# LURP-one-related protein from Chloroflexi bacterium RBG_13_48_10: a minibinder design review

The target is a LURP-one-related family protein from Chloroflexi bacterium RBG_13_48_10.

Target sequence: MRQKTVSIGNDYWVENEQAEKVYEIDGKIGVSKNFVFEDAHGKKLAKIRKVLLTVRETMEIEGPDGEILAMVKKALFTPLMEHFVVNMNHGPDLEIHGNILDHEYTIVEGRNQVAKVSKKLFNLRDSYSISIEPGQDDVIILSVVVCIDEMTHSGK

Starting design: MSEEELKGLTPAQKEIKRLKSAVWDAFIGKLREFDKIMNVIEDMHDKGIITLKQAKKLIDKVMALGPRAFLEYMKVMEPIKKLEAAQ

Co-folded model of the target and the binder:
């Protein structure tokens, strides 16, 4: 199991268990919200963007070569819970279960947990603590967390 | 539910935790069925059967089922939590 900390500011940055910066997810100016997911050396690993003119609010995750990897859709909400579906281009879909507004949720593939996410609220800075199961793709999992953060804090 | 969560529980406490899990699974299953309905609406729009405005209106109606399903879940879960607290 790998631990990651995602710090929230005007952009996102990701640290490993040793507090070393391993990724940066930078907001870009465009017709819609979009982000470039980079490694610590500035190499592009993915692009995250809001898709316009969709039936449901949707954010798209593209690979470095422009292939669409996943679509994150807001599925349902209740006063105490939001539910998201991640439509994967290759492989099984993912779901988000839990109380996102209470700062704790899991990412699952069927009944199998693939990640656990906790948002830490501090007076100075918000962050996510993320536990990722072995064999899971960091880029996909962390991109999904960013999508959910953007979709739950839209208009702020 | 993990083996760690069940350690040290009485047989009654284990069964109550299983019951809570089953009620949660039923609620999640209901949300998944609503998502399937929304997928059909999206597909109808993609095929040109309905307009974007029509699709969004239908999605809003389906989304409104979420709070109602959650309230039903809470009505079932609340007495189970009281039973658990009495253990």
């Amino acid at each position: 199991m790998r631990q990651k900390t995602v710090s929230i500011g005007n952009d996102y940055w990701v640290e490993n268990e040793q507090a070393e910066k391993v990724y940066e997810i930078d907001g870009k100016i465009g017709v819609s919200k979009n982000f470039v997911f980079e490694d610590a050396h500035g190499k592009k690993l993915a692009k995250i963007r809001k898709v316009l003119l969709t039936v449901r609010e949707t954010m798209e995750i593209e690979g470095p070569d422009g292939e669409i990897l996943a679509m994150v859709k807001k599925a349902l909400f209740t006063p105490l819970m939001e539910h998201f579906v991640v439509n994967m281009n290759h492989g099984p879909d993912l779901e988000i279960h839990g109380n996102i507004l209470d700062h704790e949720y899991t990412i699952v593939e069927g009944r199998n947990q693939v990640a656990k996410v906790s948002k830490k609220l501090f007076n100075l800075r918000d962050s996510y603590s993320i536990s990722i199961e072995p064999g899971q793709d960091d880029v996909i999992i962390l991109s999904v967390v960013v999508c959910i953060d953007e979709m739950t804090h839209s208009g702020k | 539910m993990s083996e760690e969560e069940l350690k040290g529980l009485t047989p009654a406490q284990k069964e109550i935790k299983r019951l809570k899990s089953a009620v949660w699974d039923a609620f999640i299953g209901k949300l998944r069925e609503f998502d399937k309905i929304m997928n059909v609406i999206e597909d109808m729009h993609d095929k040109g059967i309905i307009t974007l405005k029509q699709a969004k209106k239908l999605i809003d109606k389906v989304m409104a089922l979420g709070p109602r399903a959650f309230l039903e879940y809470m009505k079932v879960m609340e007495p189970i939590k009281k039973l658990e607290a009495a253990q």

The structures here are computed, and each verdict on binding is a predicted change, not one observed in an experiment.

## L31V/F34Y/E42P

This mutant of the starting design, our first working design, carries three replacements in helix 1 and is predicted to bind worse. Leu31 rests against target Leu76 and His83, and Phe34 also covers Leu76. Glu42 touches target Val55 and forms salt bridges with Arg56 and Lys73. The mutant has no settled placement on the target, so its new contacts cannot be read. Proline's lack of charge at 42 may contribute, but the replacements are not separated. None is kept.

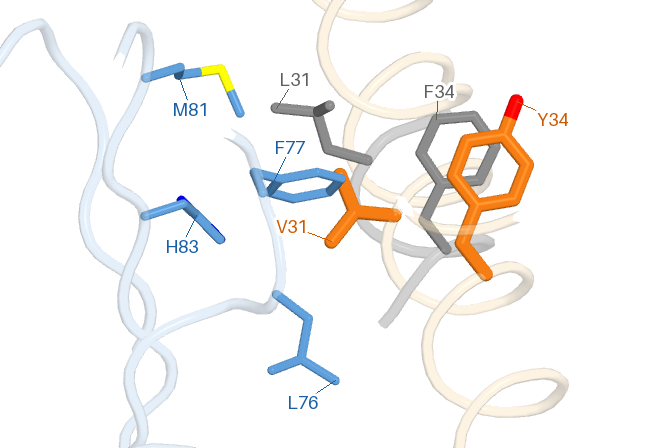
Old side chains in gray and new ones in orange for L31V and F34Y, with target Leu76, Phe77, Met81 and His83 in blue. The close-ups each come from a single predicted structure, whose polar contacts are dashed; the description keeps to bonds found in a majority of the models.

## D25P/K56L

With one replacement in each of two helices, this mutant is predicted to bind worse than the unchanged working design. In helix 1, Asp25 forms a salt bridge with target Arg111; in helix 2, Lys56 makes only light contact with target Thr54 and Val55. The model does not place the mutant reliably. Proline cannot supply the charge that meets Arg111, which may be part of the loss, though Leu56 could equally matter. Both replacements are dropped.

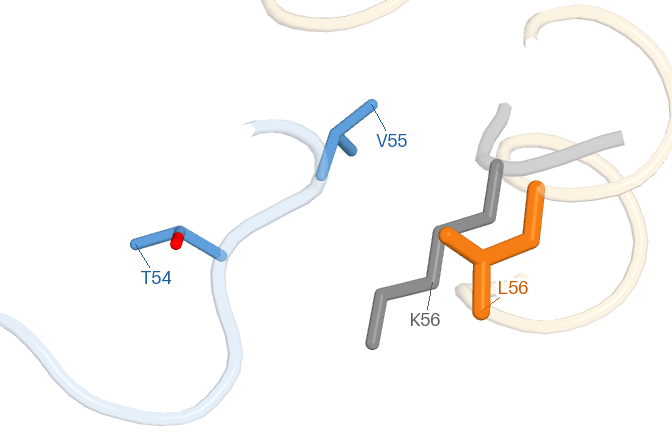
K56L beside target Thr54 and Val55.

## M38I/V62W

Here the replacements are both hydrophobic, and the mutant is predicted to bind worse. Met38, in helix 1, lies against target Arg56, Ala75 and Leu76, while Val62, in helix 2, just reaches Leu76. Where the new side chains would settle remains uncertain. Trp is much larger than Val, so crowding near Leu76 is one possible reason. The working design stays as it is.

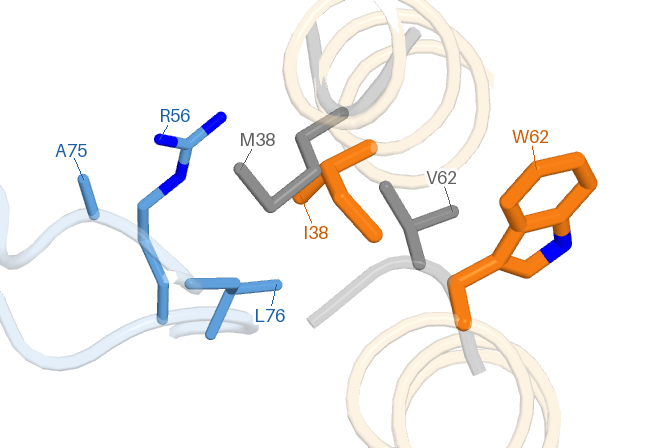
M38I and V62W near target Arg56, Ala75 and Leu76.

## F34Y/E42K/F70M

This mutant is predicted to bind worse. It changes Phe34 and Glu42 in helix 1, and Phe70 in helix 2, which sits against target Thr78 and Leu80. No dependable bound arrangement emerges. Lys42 would bring a positive charge toward target Arg56 and Lys73, where Glu42 offers a negative one, so repulsion is a reasonable inference. The separate effects of Tyr34 and Met70 stay unknown, and nothing is carried forward.

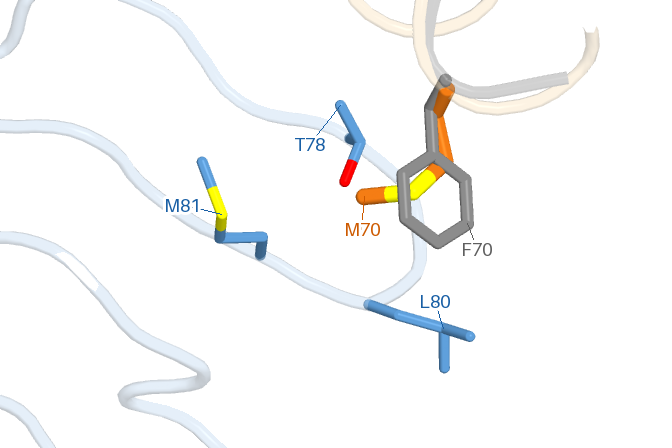
F70M, laid onto the earlier design's pose, with target Thr78, Leu80 and Met81.

## E42R

A single replacement, and the mutant is predicted to bind worse. This time the result belongs to position 42 alone. Glu42 pairs with target Arg56 and Lys73 and touches Val55; Arg42 reverses the charge, and the modelled complex loses its clear placement. The likely reason is that like charges now face each other. Glu42 stays.

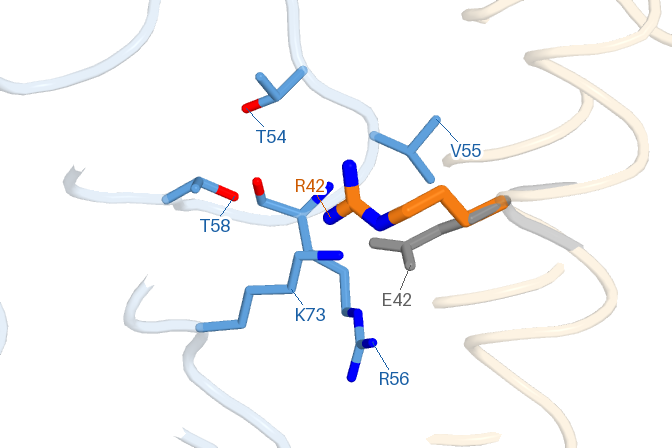
E42R, laid onto the earlier design's pose, with target Thr54, Val55, Arg56, Thr58 and Lys73.

## F34M/D35S/E42N

This helix 1 mutant is predicted to bind worse. Before the change, Phe34 covers target Leu76, Asp35 forms a salt bridge with Arg56, and Glu42 pairs with Arg56 and Lys73. Ser35 and Asn42 are polar but uncharged, so neither can replace those salt bridges, which may explain some of the loss. Met34 keeps a hydrophobic side chain but gives up the aromatic ring. The mutant's own contacts are too uncertain to describe, and the working design is retained.

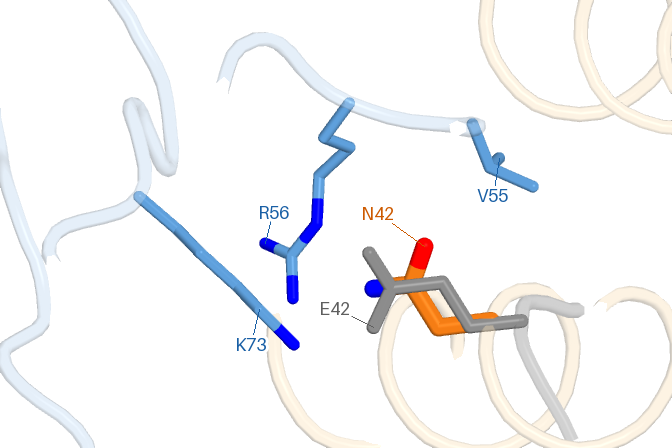
E42N, laid onto the earlier design's pose, with target Val55, Arg56 and Lys73.

## P67I

Replacing Pro67 in helix 2 gives a mutant that is predicted to bind better, and the gain belongs to this replacement alone. Pro67 lightly touches target Phe77 and Thr78; Ile67 touches Leu76 and Thr78 just as lightly. Elsewhere, Phe70 shifts from Thr78 to Met81 and Glu42 gains contact along Lys73, but Phe34 leaves Leu76 and Met38 leaves Ala75. These mixed changes do not fully explain the result. Ile's larger hydrophobic side chain may suit this patch better. P67I enters the working design.

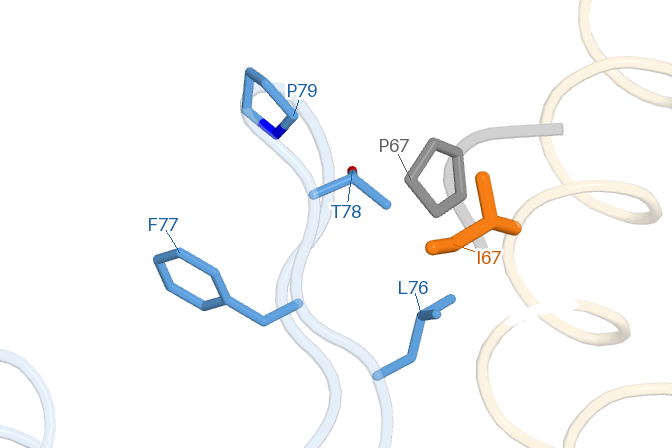
P67I with target Leu76, Phe77, Thr78 and Pro79.

## E42I/K56V

Both replacements swap a charged side chain for a hydrophobic one, and the mutant is predicted to bind far worse. Glu42 holds salt bridges to target Arg56 and Lys73, whereas Lys56 has only faint contact with Thr54 and Val55. Ile42 cannot answer either positive charge, a likely contributor, although Val56 is not tested separately. The mutant has no trustworthy bound position, and the working design keeps Glu42 and Lys56.

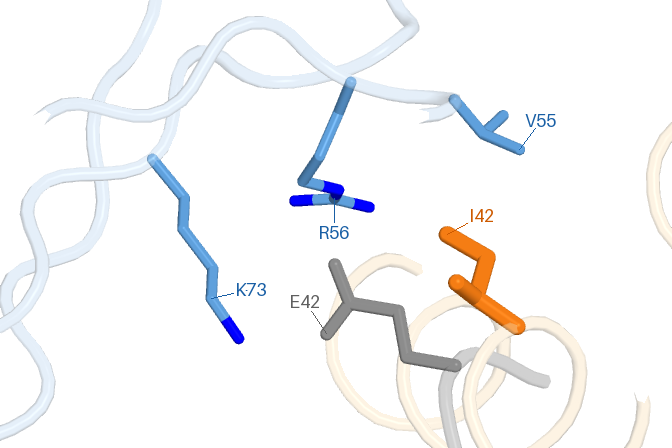
E42I with target Val55, Arg56 and Lys73.

## W24N/L31Y/D35V

This mutant alters three contact residues in helix 1 and is predicted to bind worse. In the working design, Trp24 lies against target Met81 and His97, Leu31 against Leu76 and His83, and Asp35 touches Val85 while forming a salt bridge with Arg56. Val35 cannot keep that charge pairing, which may matter, but Asn24 and Tyr31 change at the same time. The new interface is poorly defined, and all three replacements are set aside.

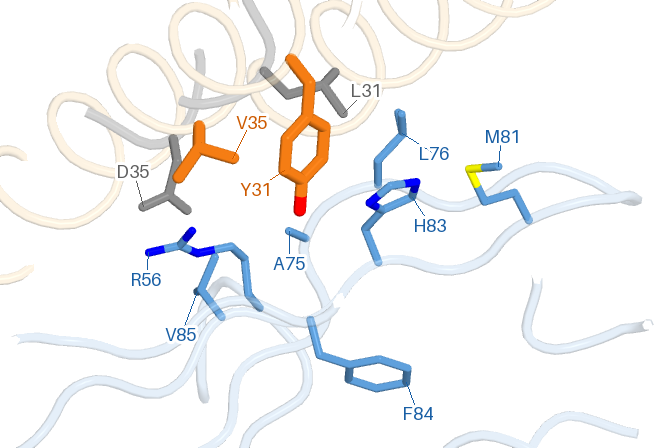
L31Y and D35V with target Arg56, Ala75, Leu76, Met81, His83, Phe84 and Val85.

## D35Q/M38F

Two neighbors on the Arg56 side of helix 1 change here, and the mutant is predicted to bind worse. Asp35 pairs with target Arg56 and touches Val85; Met38 also rests on Arg56. Gln35 is polar but carries no charge, so a lost salt bridge is a plausible cause. Phe38 may also contribute, and no firm placement exists to decide between them. The working design remains unchanged.

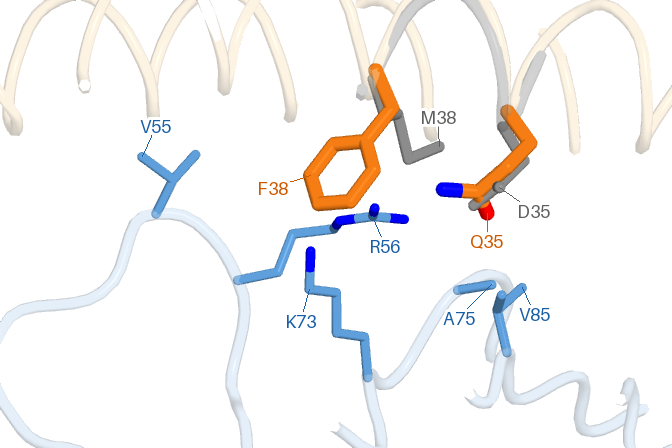
D35Q and M38F, laid onto the earlier design's pose, with target Val55, Arg56, Lys73, Ala75 and Val85.

## M38Q/H45F

This helix 1 mutant is predicted to bind better. Met38 only rests against target Arg56; Gln38 keeps that contact and adds hydrogen bonds to Arg56 and to the backbone of Ala75. Phe45 stays against target Val55, as His45 did. Nearby, Asp35 trades its salt bridge with Arg56 for a hydrogen bond to His83. Gln38's polar side chain probably helps, but the two replacements are not separated. Both join the working design.

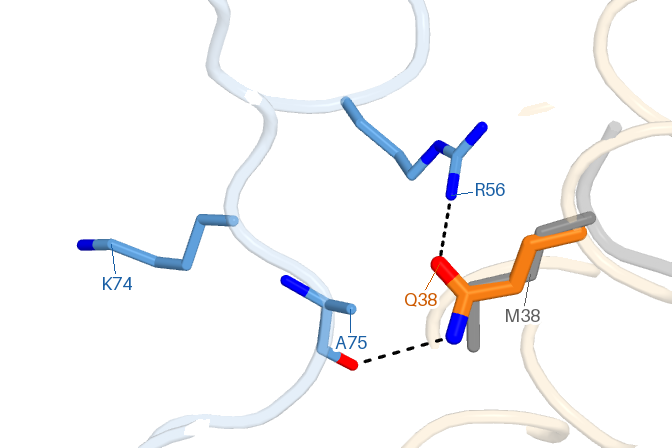
M38Q with target Arg56, Lys74 and Ala75.

## E15R/R32Y/I59D

Charge changes at all three positions, and the mutant is predicted to bind far better. Arg32 pairs with target Glu95 and hydrogen-bonds to the backbone of Gly110. Tyr32 instead lies across His83, Val85 and Glu95, with hydrogen bonds to the backbone of Phe84 and Ile96. Position 15, in helix 1, has no steady target contact before or after. In helix 2, Asp59 keeps Ile59's contact with Val55 but loses the one with Arg56.

Around them, Asp35 regains its salt bridge with Arg56, Met63 reaches Leu76, and Trp24 moves from His97 to Gly98. Asp25 loses Arg111, so that pairing does not seem essential here. Tyr32, both aromatic and polar, is the clearest candidate for the gain, but the contacts cannot apportion credit. All three replacements are kept.

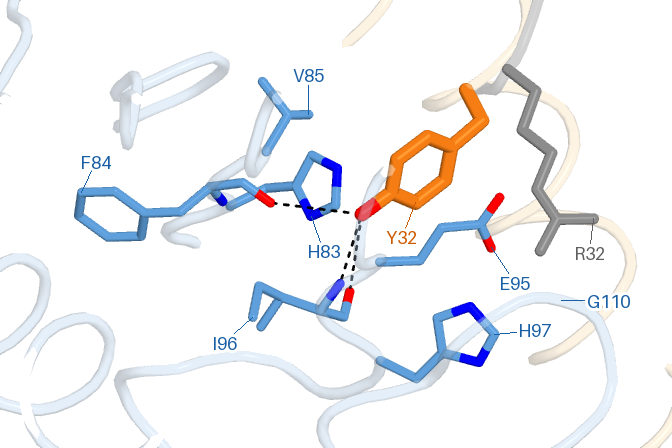
R32Y with target His83, Phe84, Val85, Glu95, Ile96, His97 and Gly110.

## W24Y/L52I/K61A

This mutant is predicted to bind about as well as the working design. Trp24 rests on target Gly98; Tyr24 touches His97 and hydrogen-bonds to the backbone of Gly98. In helix 2, Ile52 keeps Leu52's contact with Val55 but loses Leu53 and Thr54, while position 61 has no steady target contact either way. Leu31 gains Met81 as Phe27 loses it. Gains and losses may roughly cancel. None of the replacements is carried forward.

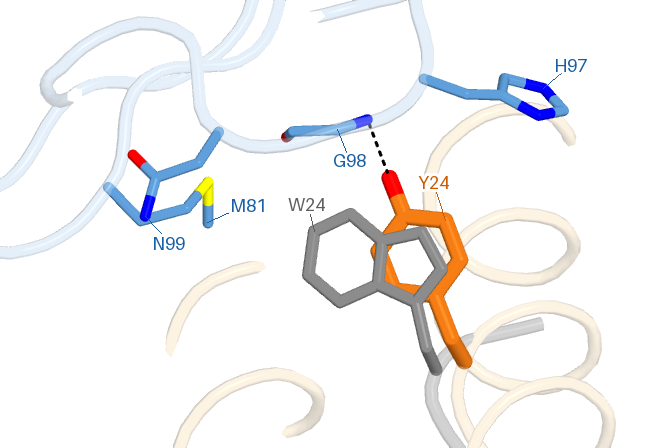
W24Y with target Met81, His97, Gly98 and Asn99.

## L31I/Q38K

These helix 1 replacements give a mutant that is predicted to bind far worse. Ile31 keeps Leu31's contact with target Leu76 but loses His83. Lys38 still rests against Arg56 but lacks Gln38's hydrogen bonds to Arg56 and the backbone of Ala75. Putting Lys38's positive charge beside Arg56 is probably unfavorable, though Ile31 may share the blame. Trp24 does gain Met81, without rescuing the prediction. The working design keeps Leu31 and Gln38.

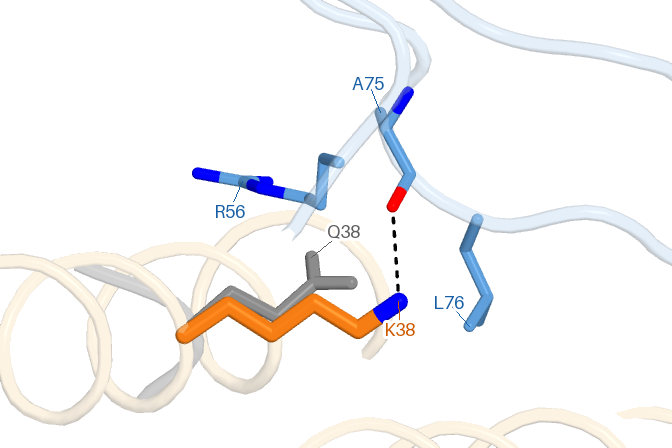
Q38K with target Arg56, Ala75 and Leu76.

## W24Y/A26P/K61A

This mutant is predicted to bind better. Tyr24 gives up Trp24's contact with target Gly98's surface for a hydrogen bond to that residue's backbone. Positions 26, in helix 1, and 61, in helix 2, have no steady target contact before or after. Tyr24's polar group may help, but Tyr24 and Ala61 also appear in the mutant that merely matches the working design, so the contacts leave the gain partly unexplained. All three replacements are carried forward together.

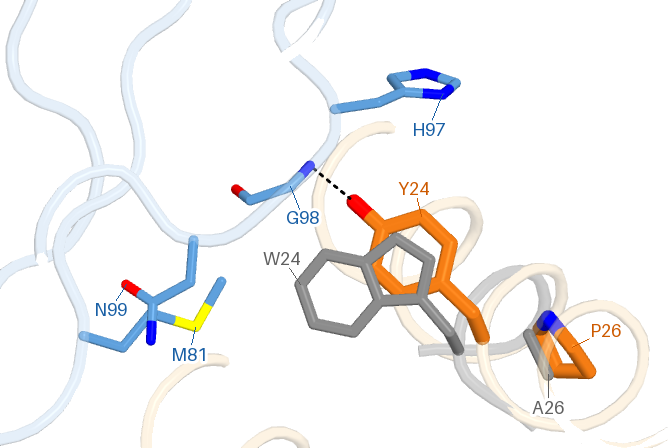
W24Y and A26P with target Met81, His97, Gly98 and Asn99.

## L52T/D59T

Placing Thr at both helix 2 positions yields a mutant that is predicted to bind far worse. Leu52 covers target Leu53 and Val55, and Asp59 also touches Val55. Thr52 is smaller and more polar than Leu52, a poorer match for those hydrophobic neighbors, which may account for some of the damage. The effect of Thr59 cannot be separated, and the mutant's bound position is unclear. Leu52 and Asp59 stay.

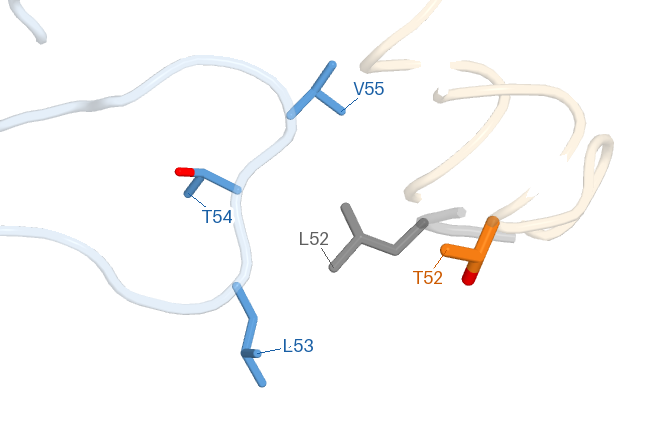
L52T, laid onto the earlier design's pose, with target Leu53, Thr54 and Val55.

## Y24F/F70D

One replacement removes a hydroxyl and the other adds a charge; the mutant is predicted to bind far worse. Tyr24 hydrogen-bonds to the backbone of target Gly98, and Phe70 lies against Leu80 and Met81. Asp70 would set a negative charge against that hydrophobic pair, a likely source of trouble, but Phe24 also removes a polar group. With no consistent placement, their shares cannot be judged. The working design is unchanged.

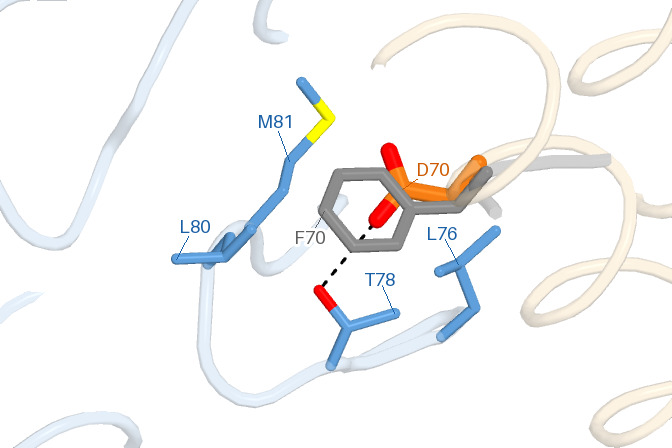
F70D with target Leu76, Thr78, Leu80 and Met81.

## Y24F/I28L/Y32R

This helix 1 mutant is predicted to bind far worse. Phe24 rests on target Met81 but loses the hydrogen bond to Gly98's backbone. Leu28 keeps Ile28's contact with His97. Arg32 restores the salt bridge with Glu95 and the hydrogen bond to Gly110's backbone, but gives up His83, Val85 and the backbone of Phe84 and Ile96. Gln38 also loses Ala75's backbone, and Met63 and Ile67 lose hydrophobic contacts. Losing the polar groups of both Tyr residues may contribute. None of these replacements is kept.

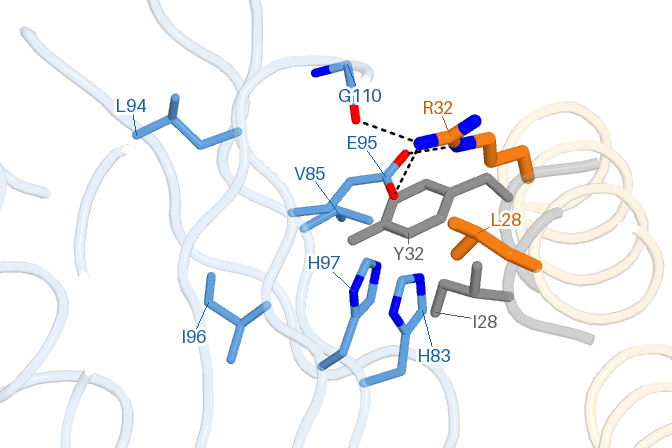
Y32R and I28L with target His83, Val85, Leu94, Glu95, Ile96, His97 and Gly110.

## The final design

The working design after W24Y/A26P/K61A is the overall best, and is predicted to bind far better than the starting design. It also contains E15R, R32Y, M38Q, H45F, I59D and P67I.

Final design: MSEEELKGLTPAQKRIKRLKSAVYDPFIGKLYEFDKIQNVIEDMFDKGIITLKQAKKLDDAVMALGIRAFLEYMKVMEPIKKLEAAQ

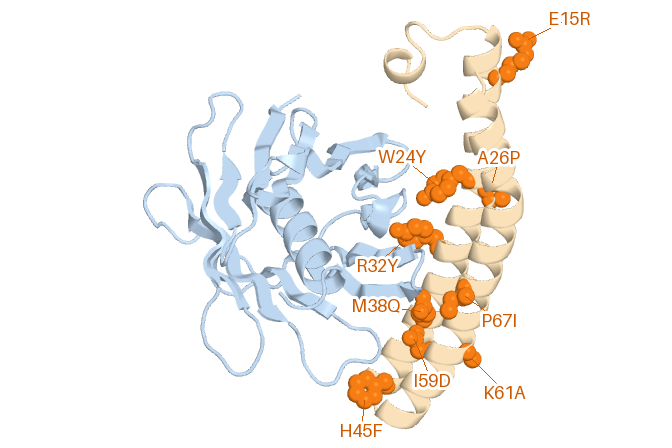
The whole final complex, with the target in pale blue, the binder in pale orange, and side chains that differ from the start as orange spheres.

## What this target wants from a binder

The predictions favor a helix 1 that matches charge around target Arg56 and Lys73. Glu42 is the firmest case: Arg there is unfavorable by itself, and Pro, Lys, Asn and Ile all appear in weaker combinations. Asp35 also seems worth keeping, since Ser, Val and Gln fare poorly in company. At 38, Gln is favored alongside Phe45, while Ile, Phe and Lys occur only in losing mutants.

Farther along the site, position 32 appears to want an aromatic side chain that can also hydrogen-bond, as Tyr does. Tyr24 is a reasonable partner near Gly98, though its own benefit is unproven. Leu31 and Phe34 are best left alone, because every replacement tried there belongs to a weaker mutant.

Helix 2 should stay mainly hydrophobic where it meets the target. Ile67 has the clearest support, having been tested alone. Leu52 suits the Leu53 and Val55 patch; Ile is tolerated in one combination, while Thr appears in a much weaker one. Phe70 is preferable to Met or Asp on present evidence. Asp59 is an exception, favored in combination for reasons the contacts do not reveal.

Above all, the predictions advise against positive charge facing Arg56 and Lys73, and against giving up Glu42 for a neutral side chain.